Mutational analysis of a minibinder against Archangium ParE

A tryptophan on a helix of the plasmid stabilization protein ParE, from Archangium, marked the target site, with nonpolar side chains beside it and a charged patch on the next helix. A 90-residue minibinder was mutated against this site, each step starting from the best design so far, called the working design. All structures and binding outcomes were predicted by computer, and none was measured.

Target sequence: MYTVEISPSAWNQLAHLSLETYRRIRDELDAVATALAKGLHPGRSETVKVAGRPVSAPSVVVDDAIAVYEVDHESQRVLLLEVARRLPREL

Starting binder sequence: MRELREARRDALLGRFARDFSRLLREFRRSGESDADAAVRRLARLARGVAPRVDPDRLYRRVRARSPEFTARDFQDLFFLLYQAVRRALQ

In silico complex, binder last:
Amino acid sequence: MYTVEISPSAWNQLAHLSLETYRRIRDELDAVATALAKGLHPGRSETVKVAGRPVSAPSVVVDDAIAVYEVDHESQRVLLLEVARRLPREL
Amino acid sequence: MRELREARRDALLGRFARDFSRLLREFRRSGESDADAAVRRLARLARGVAPRVDPDRLYRRVRARSPEFTARDFQDLFFLLYQAVRRALQ
């Protein structure tokens, strides 16, 4: 069984979201954990900036938020790393 | 004197973790139907520790006292606590 964990950085970012958006993100992470337990490939990768560098990482998208996670198959953990807002390209 | 400050902070976090665990059990029984009341109770608890709340230390301390709860139940209430703490600091 894969367990969902949330990093300290992600907690700070989640605190700015509504309860509804948090629950949707948390539901999506449960779906990822369930798919991994069945040996299925969970959904999406997005390119996001981590410390100013673009990184392609597994993610879920809810409303205007991108939740980036990592999987540790050895410990069977899904760790939420970052939550960022998808902003349209400026103009 | 630094050791005395750390012992006081650790004791405060211990009391806070115990009170949080009690609220987690109450929140699980009531479900999510009374989230505003849960937030108000958590805000009162947070005011005692708000400037010193480190989510990683609090999470580890409270999680260790609440092994019977699923990670989801714990995290849902911890989200409400952390929101209440951040509102108290603004």

Binder helix 4 made most of the initial contacts. Its F78 and Y82 lay against target W11, its F79 met target L14, L19 and Y22, and its R72 paired with target D27 and D30. All mutations below were in the binder.

1. R28→A ranked higher than the starting binder and became the working design. Neither side chain at this helix 1 position made lasting contact with the target, so the benefit was probably indirect. Binder P55, D76 and F79 gained packing against target P8, Y22 and W11, respectively, while binder R86 lost its hydrogen bond to target H16.

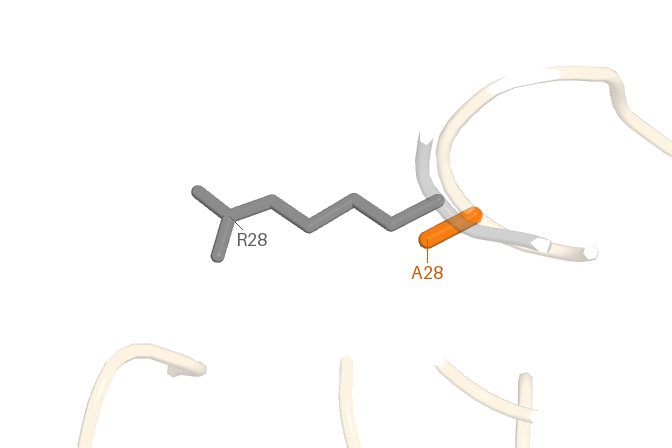
R28→A is shown with the old binder laid onto the new pose, the old side chain gray and the new orange; target residues, blue in close-ups, are too distant to appear. Each close-up shows one of several predicted models, with close polar atoms joined by dashes; the text counts only contacts that most of the models share.

2. Y59→W with Q75→E scored far below the working design and was discarded. Y59 in helix 3 and Q75 in helix 4 had both touched target W11, and Q75 had hydrogen-bonded to the target's V4 backbone and R26. The mutant could not be placed reliably. Glutamate's inability to donate a side-chain hydrogen bond may have mattered, as may tryptophan's bulk.

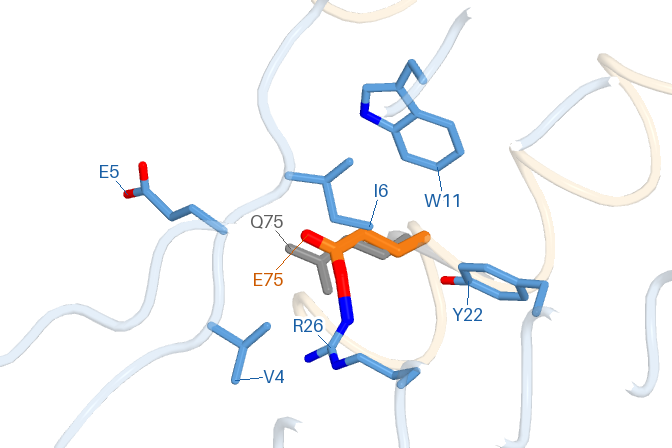
Q75→E is shown with target V4, I6, W11, Y22 and R26.

3. With D73→R and Q75→D in helix 4, predicted binding was stronger, and both were kept. D75 gave up the contacts with target V4 and I6 but formed a salt bridge with target R26. Position 73 had no consistent contact before or after. The new charge pair was a plausible contributor, although the two mutations were not separated.

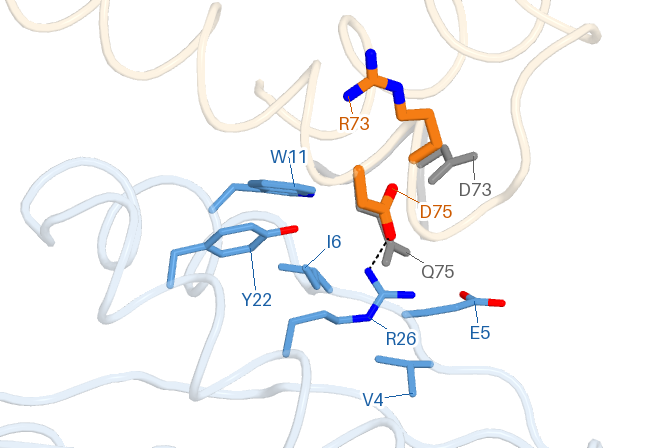
Q75→D and D73→R are shown with target V4, W11, Y22 and R26.

4. R86→S and Q90→Y, near the C terminus, ranked lower and were dropped. Serine lost arginine's hydrogen bond to target N12, probably for lack of reach, and tyrosine lost glutamine's glancing contact with target H16. Binder Q83 also stopped packing against target A15.

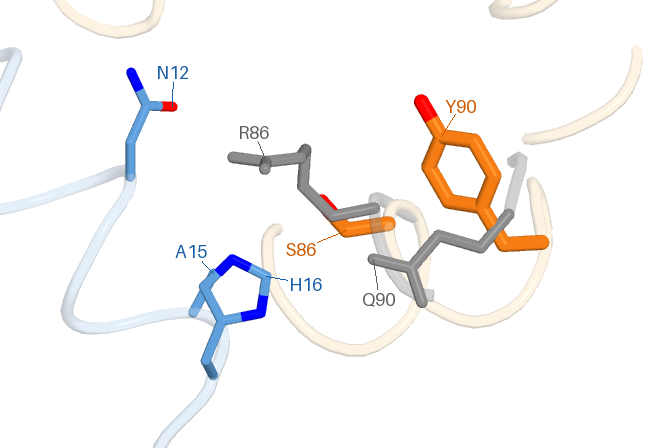
R86→S and Q90→Y are shown with target N12, A15 and H16.

5. V39→A, P55→A, D56→G and the reversion D75→Q together ranked far higher and were carried forward. Position 39 in helix 2 remained outside the interface. Helix 3 gave up contacts: position 55 left target P8 and N12, position 56 left P8, and Y59 left target W11. Helix 1 took over, placing A17 against P8 and W11, and F20 against W11. Binder Q75 traded the salt bridge for hydrogen bonds to the target's V4 backbone and R26, and binder D76 lost some contact with target Y22. Nonpolar cover from helix 1 may have suited the tryptophan better, but no single mutation could be credited.

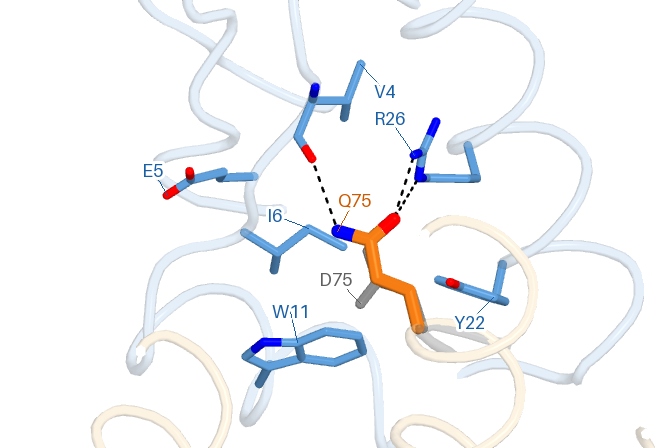
D75→Q is shown with target V4, I6, W11, Y22 and R26.

6. A17→I, F78→M, F79→I and R86→L made the modelled interaction far weaker and were rejected. Binder A17, F78 and F79 had all contacted target W11, with F79 also reaching target L14, S18, L19 and Y22; R86 had been peripheral. No dependable arrangement emerged. Removing the aromatic rings or crowding position 17 may have disrupted the packing.

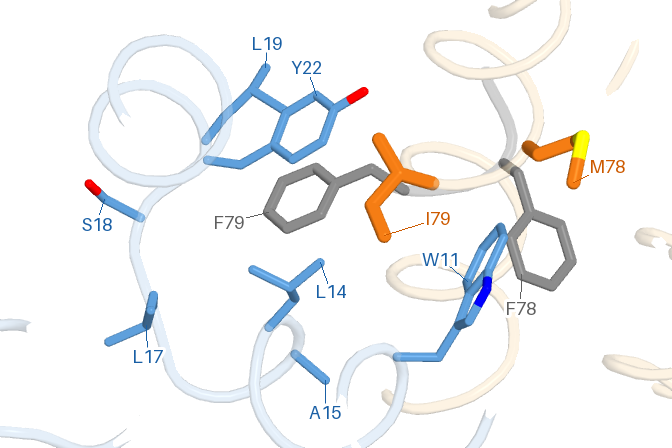
F79→I and F78→M are shown with target W11, L14, L19 and Y22.

7. R72→K and Q83→F ranked far worse and were not kept. R72 had bridged target D27 and D30, and Q83 had hydrogen-bonded to the target backbone at A15 and L17. The new placement was uncertain. Lysine may span paired carboxylates less well than arginine, and a phenyl ring cannot supply glutamine's hydrogen bonds.

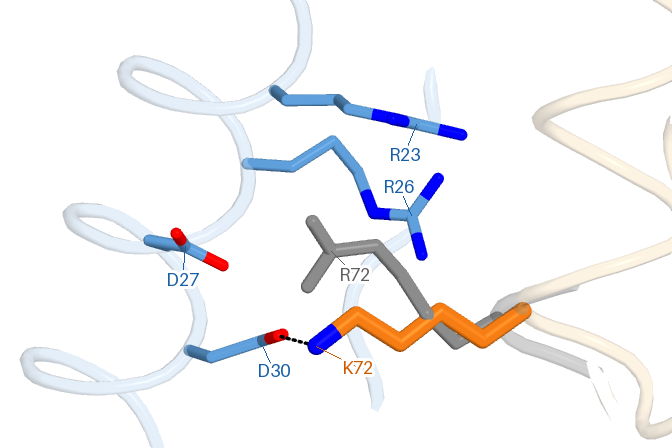
R72→K is shown with target R23, R26, D27 and D30.

8. D76→L with F79→W scored about level with the working design, which was retained. Leucine packed against target Y22, replacing a hydrogen bond to it and a salt bridge to target R23. Tryptophan preserved phenylalanine's packing partners and added a hydrogen bond to the target's L14 backbone. Binder L80 left target L19, and binder Y82 and Q83 lost hydrogen bonds to the target backbone at N12 and L17, so gains and losses may have cancelled.

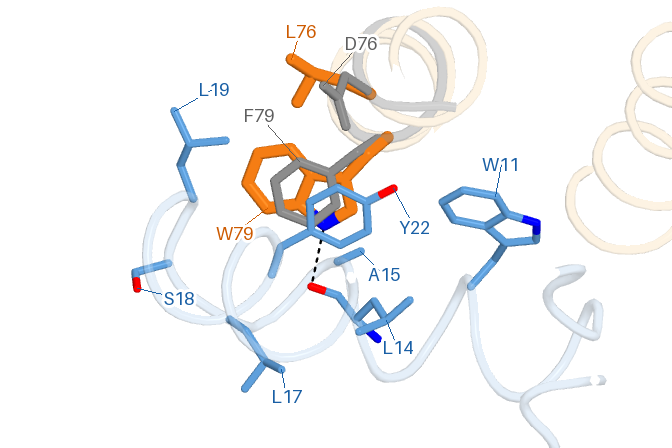
F79→W and D76→L are shown with target W11, L14, L19 and Y22.

9. R18→Q, D76→R, F79→V and Y82→F gave far weaker predicted binding and were discarded. The mutant had no reliable placement. Binder R18 had only grazed target P8, making the helix 4 changes likelier causes. R76 may have repelled target R23, V79 offered less nonpolar surface, and F82 lacked the hydroxyl for bonding to the target's N12 backbone.

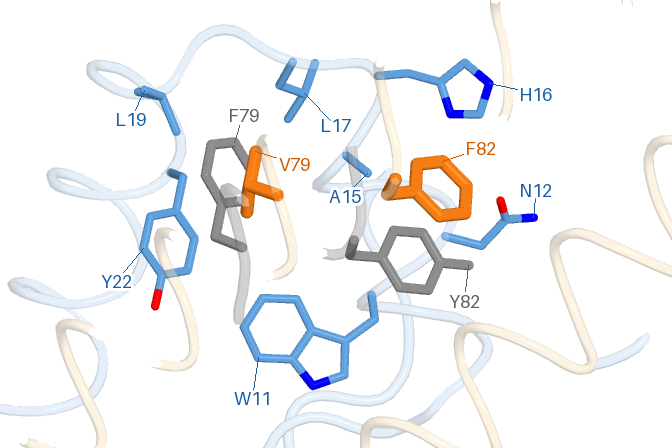
F79→V and Y82→F are shown with target W11, N12, A15, L19 and Y22.

10. R72→E with F78→Y ranked far lower and was dropped. Glutamate lost the salt bridges to target D27 and D30 and put a negative charge near D30, a likely penalty. Y78 still touched target W11, but the binder shifted, exchanging its A17 and F20 contacts for ones through helix 3.

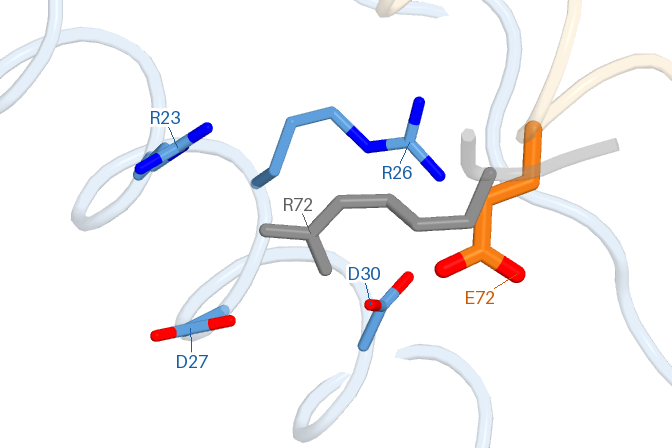
R72→E is shown with target R23, R26, D27 and D30.

11. M1→S, S21→L, V53→P and A71→G scored below the working design and were set aside. Loop positions 1 and 53 stayed clear of the target, position 21 lost a faint contact with target I6, and G71 just reached target R26. These small differences did not explain the result. However, the binder moved: its A17 and F20 disengaged, while its A55 and G56 backbones bonded to target N12.

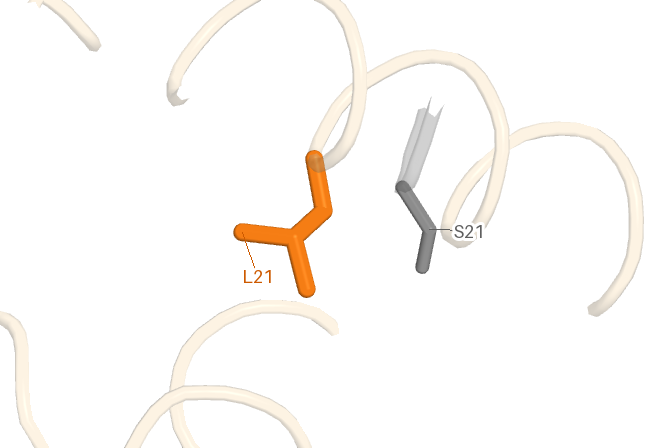
S21→L is shown with the old binder laid onto the new pose and no target residue in range.

12. After G14→A, E32→D, V49→I and A55→P, the modelled interaction got weaker, and the working design stood. Position 14 lost a marginal contact with target P8, and positions 32 and 49 had none to lose. The restored proline lay against target W11 and N12 in a shifted complex. Binder Y59 returned to W11 as binder A17 and F20 left, suggesting that helices 1 and 3 competed for this surface.

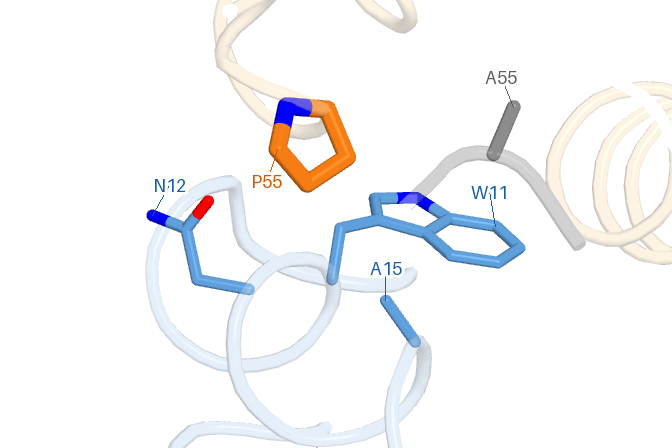
A55→P is shown with target W11, N12 and A15, the old binder laid onto the new pose.

13. G14→A, A28→R, V53→I and A55→P ranked far worse and were rejected. Of the new residues, only P55 engaged the target, again at W11 and N12, and the binder again shifted and lost its A17 and F20 contacts. Undoing the favorable mutation of step 1 may have deepened the drop.

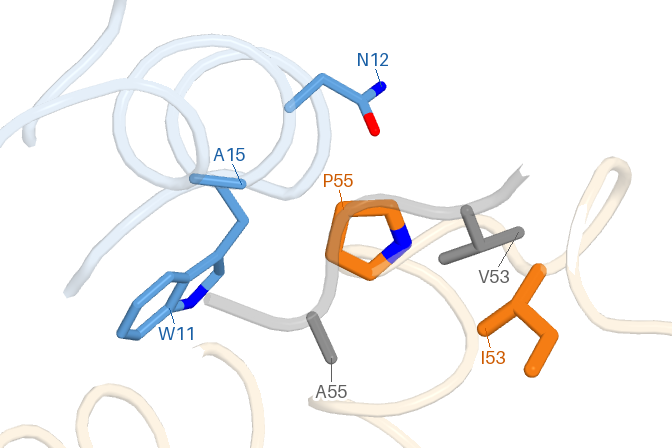
A55→P and V53→I are shown with target W11, N12 and A15, the old binder laid onto the new pose.

14. With R73→E and R86→Y, predicted binding was far weaker, and neither was kept. E73 removed a positive charge near target R23, and Y86 packed against target H16, which arginine had only brushed. These seemingly helpful changes did not account for the loss, which may instead have reflected a shift that took binder A17 and F20 off target W11.

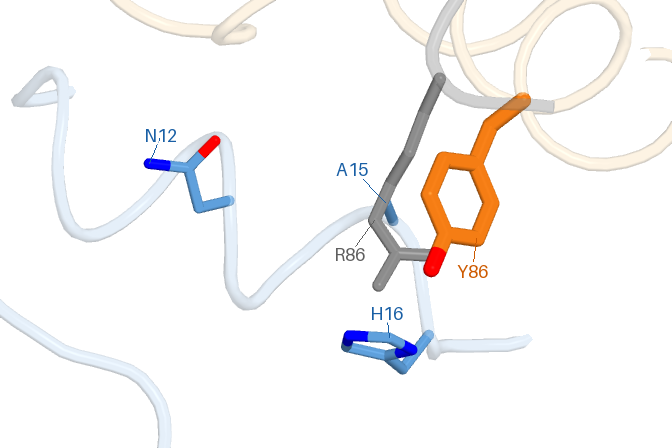
R86→Y is shown with target N12, A15 and H16.

15. S33→A, R61→A, R65→A and R73→D scored far below the working design and were discarded. The helix 3 arginines had skimmed target L19, and none of the replacements held a target contact. The binder shifted, with its Y59 replacing A17 and F20 on target W11. As in step 14, an acidic residue 73 accompanied a large loss, though it was not tested alone.

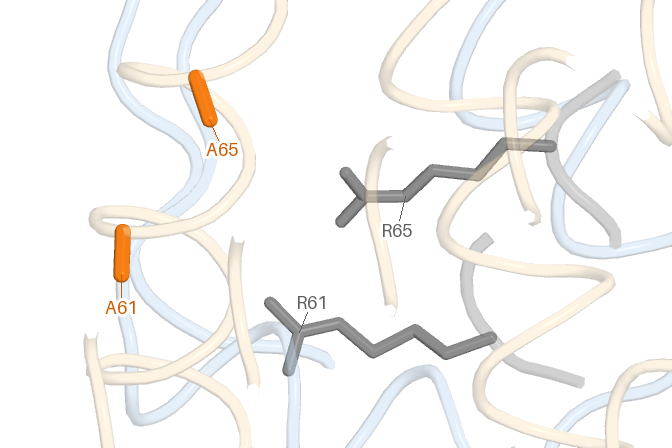
R65→A and R61→A are shown with the old binder laid onto the new pose and no target residue in range.

16. V49→L left the ranking essentially unchanged and was not adopted. This conservative helix 2 mutation lay outside the interface. Binder D76 lost its salt bridge to target R23, suggesting that this pair contributed little.

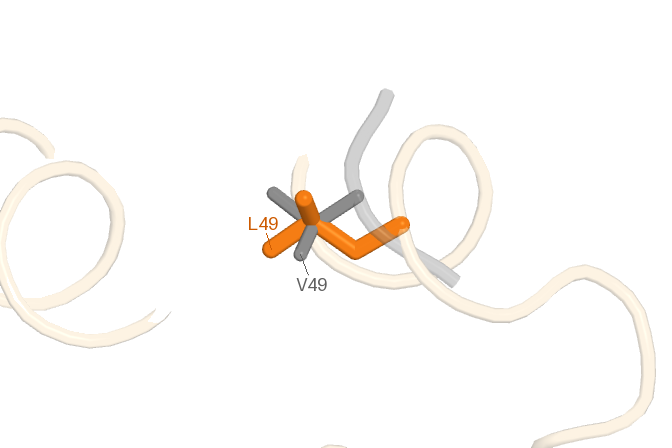
V49→L is shown with no target residue near enough to draw.

17. R25→K, D76→F, F79→W and Q83→F ranked far lower and were dropped. Binder R25 had paired with target E5, D76 with target R23, and Q83 with the target backbone; the new contacts could not be assigned reliably. W79 and a nonpolar residue 76 had been tolerated in step 8, so suspicion fell more on F83, K25 or the combined aromatic bulk.

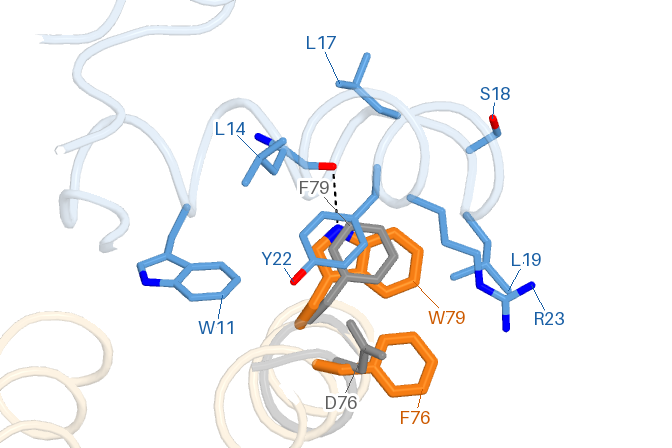
F79→W and D76→F are shown with target W11, L14, L19, Y22 and R23.

18. R25→Y made the modelled interaction far weaker and was rejected. The helix 1 arginine had packed against target E5 and formed a salt bridge with it, despite nearby target R77, whereas tyrosine made no lasting contact. Binder R86 gained a hydrogen bond to target N12, but binder A17, F20 and Q75 lost contacts with target P8, W11 and V4, respectively. The salt bridge may therefore have helped seat helix 1.

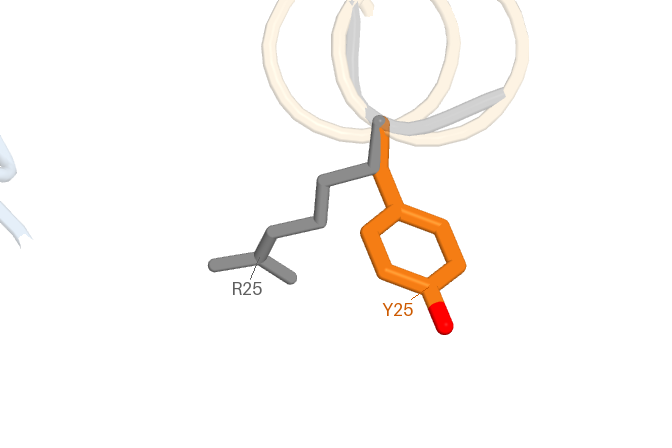
R25→Y is shown with the old binder laid onto the new pose and no target residue in range.

The best design came from step 5. It carried R28→A, V39→A, P55→A, D56→G and D73→R, ranked far above the start, and had a confidently predicted interface.

Final binder sequence: MRELREARRDALLGRFARDFSRLLREFARSGESDADAAARRLARLARGVAPRVDAGRLYRRVRARSPEFTARRFQDLFFLLYQAVRRALQ

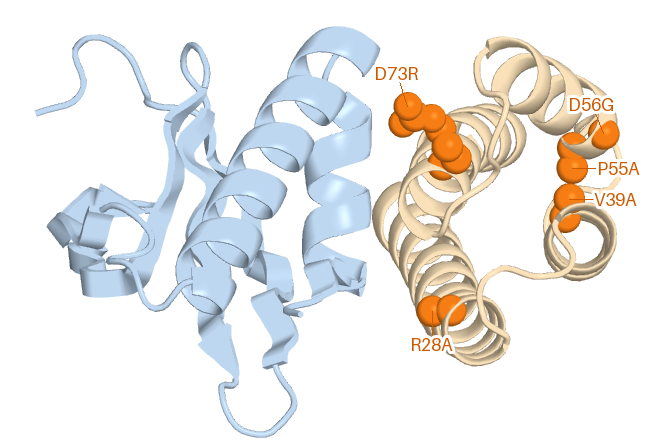
The final complex is shown with the target pale blue, the binder pale orange and side chains that differ from the start as orange spheres.

The predictions favored a binder that surrounded target W11 with a small A17 and aromatic F20, F78, F79 and Y82. Position 79 also covered target L14, L19 and Y22, and accepted tryptophan when paired with L76. Around this core, the favored design matched arginines to target acids, R25 to E5 and R72 to D27 and D30, with R25 supported by a single mutation. Binder Q75, Y82 and Q83 supplied hydrogen bonds to the target backbone, although aspartate at 75 also appeared in an improved design. Away from the interface, alanine was preferred to arginine at binder position 28.

Evidence on what to avoid came mostly from combined mutations. The predictions disfavored binders with tyrosine at 25, aliphatic residues at 79, phenylalanine at 83, acids at 72 or 73, or proline restored at 55. Once helix 1 had settled on target P8 and W11, every variant that displaced it ranked lower.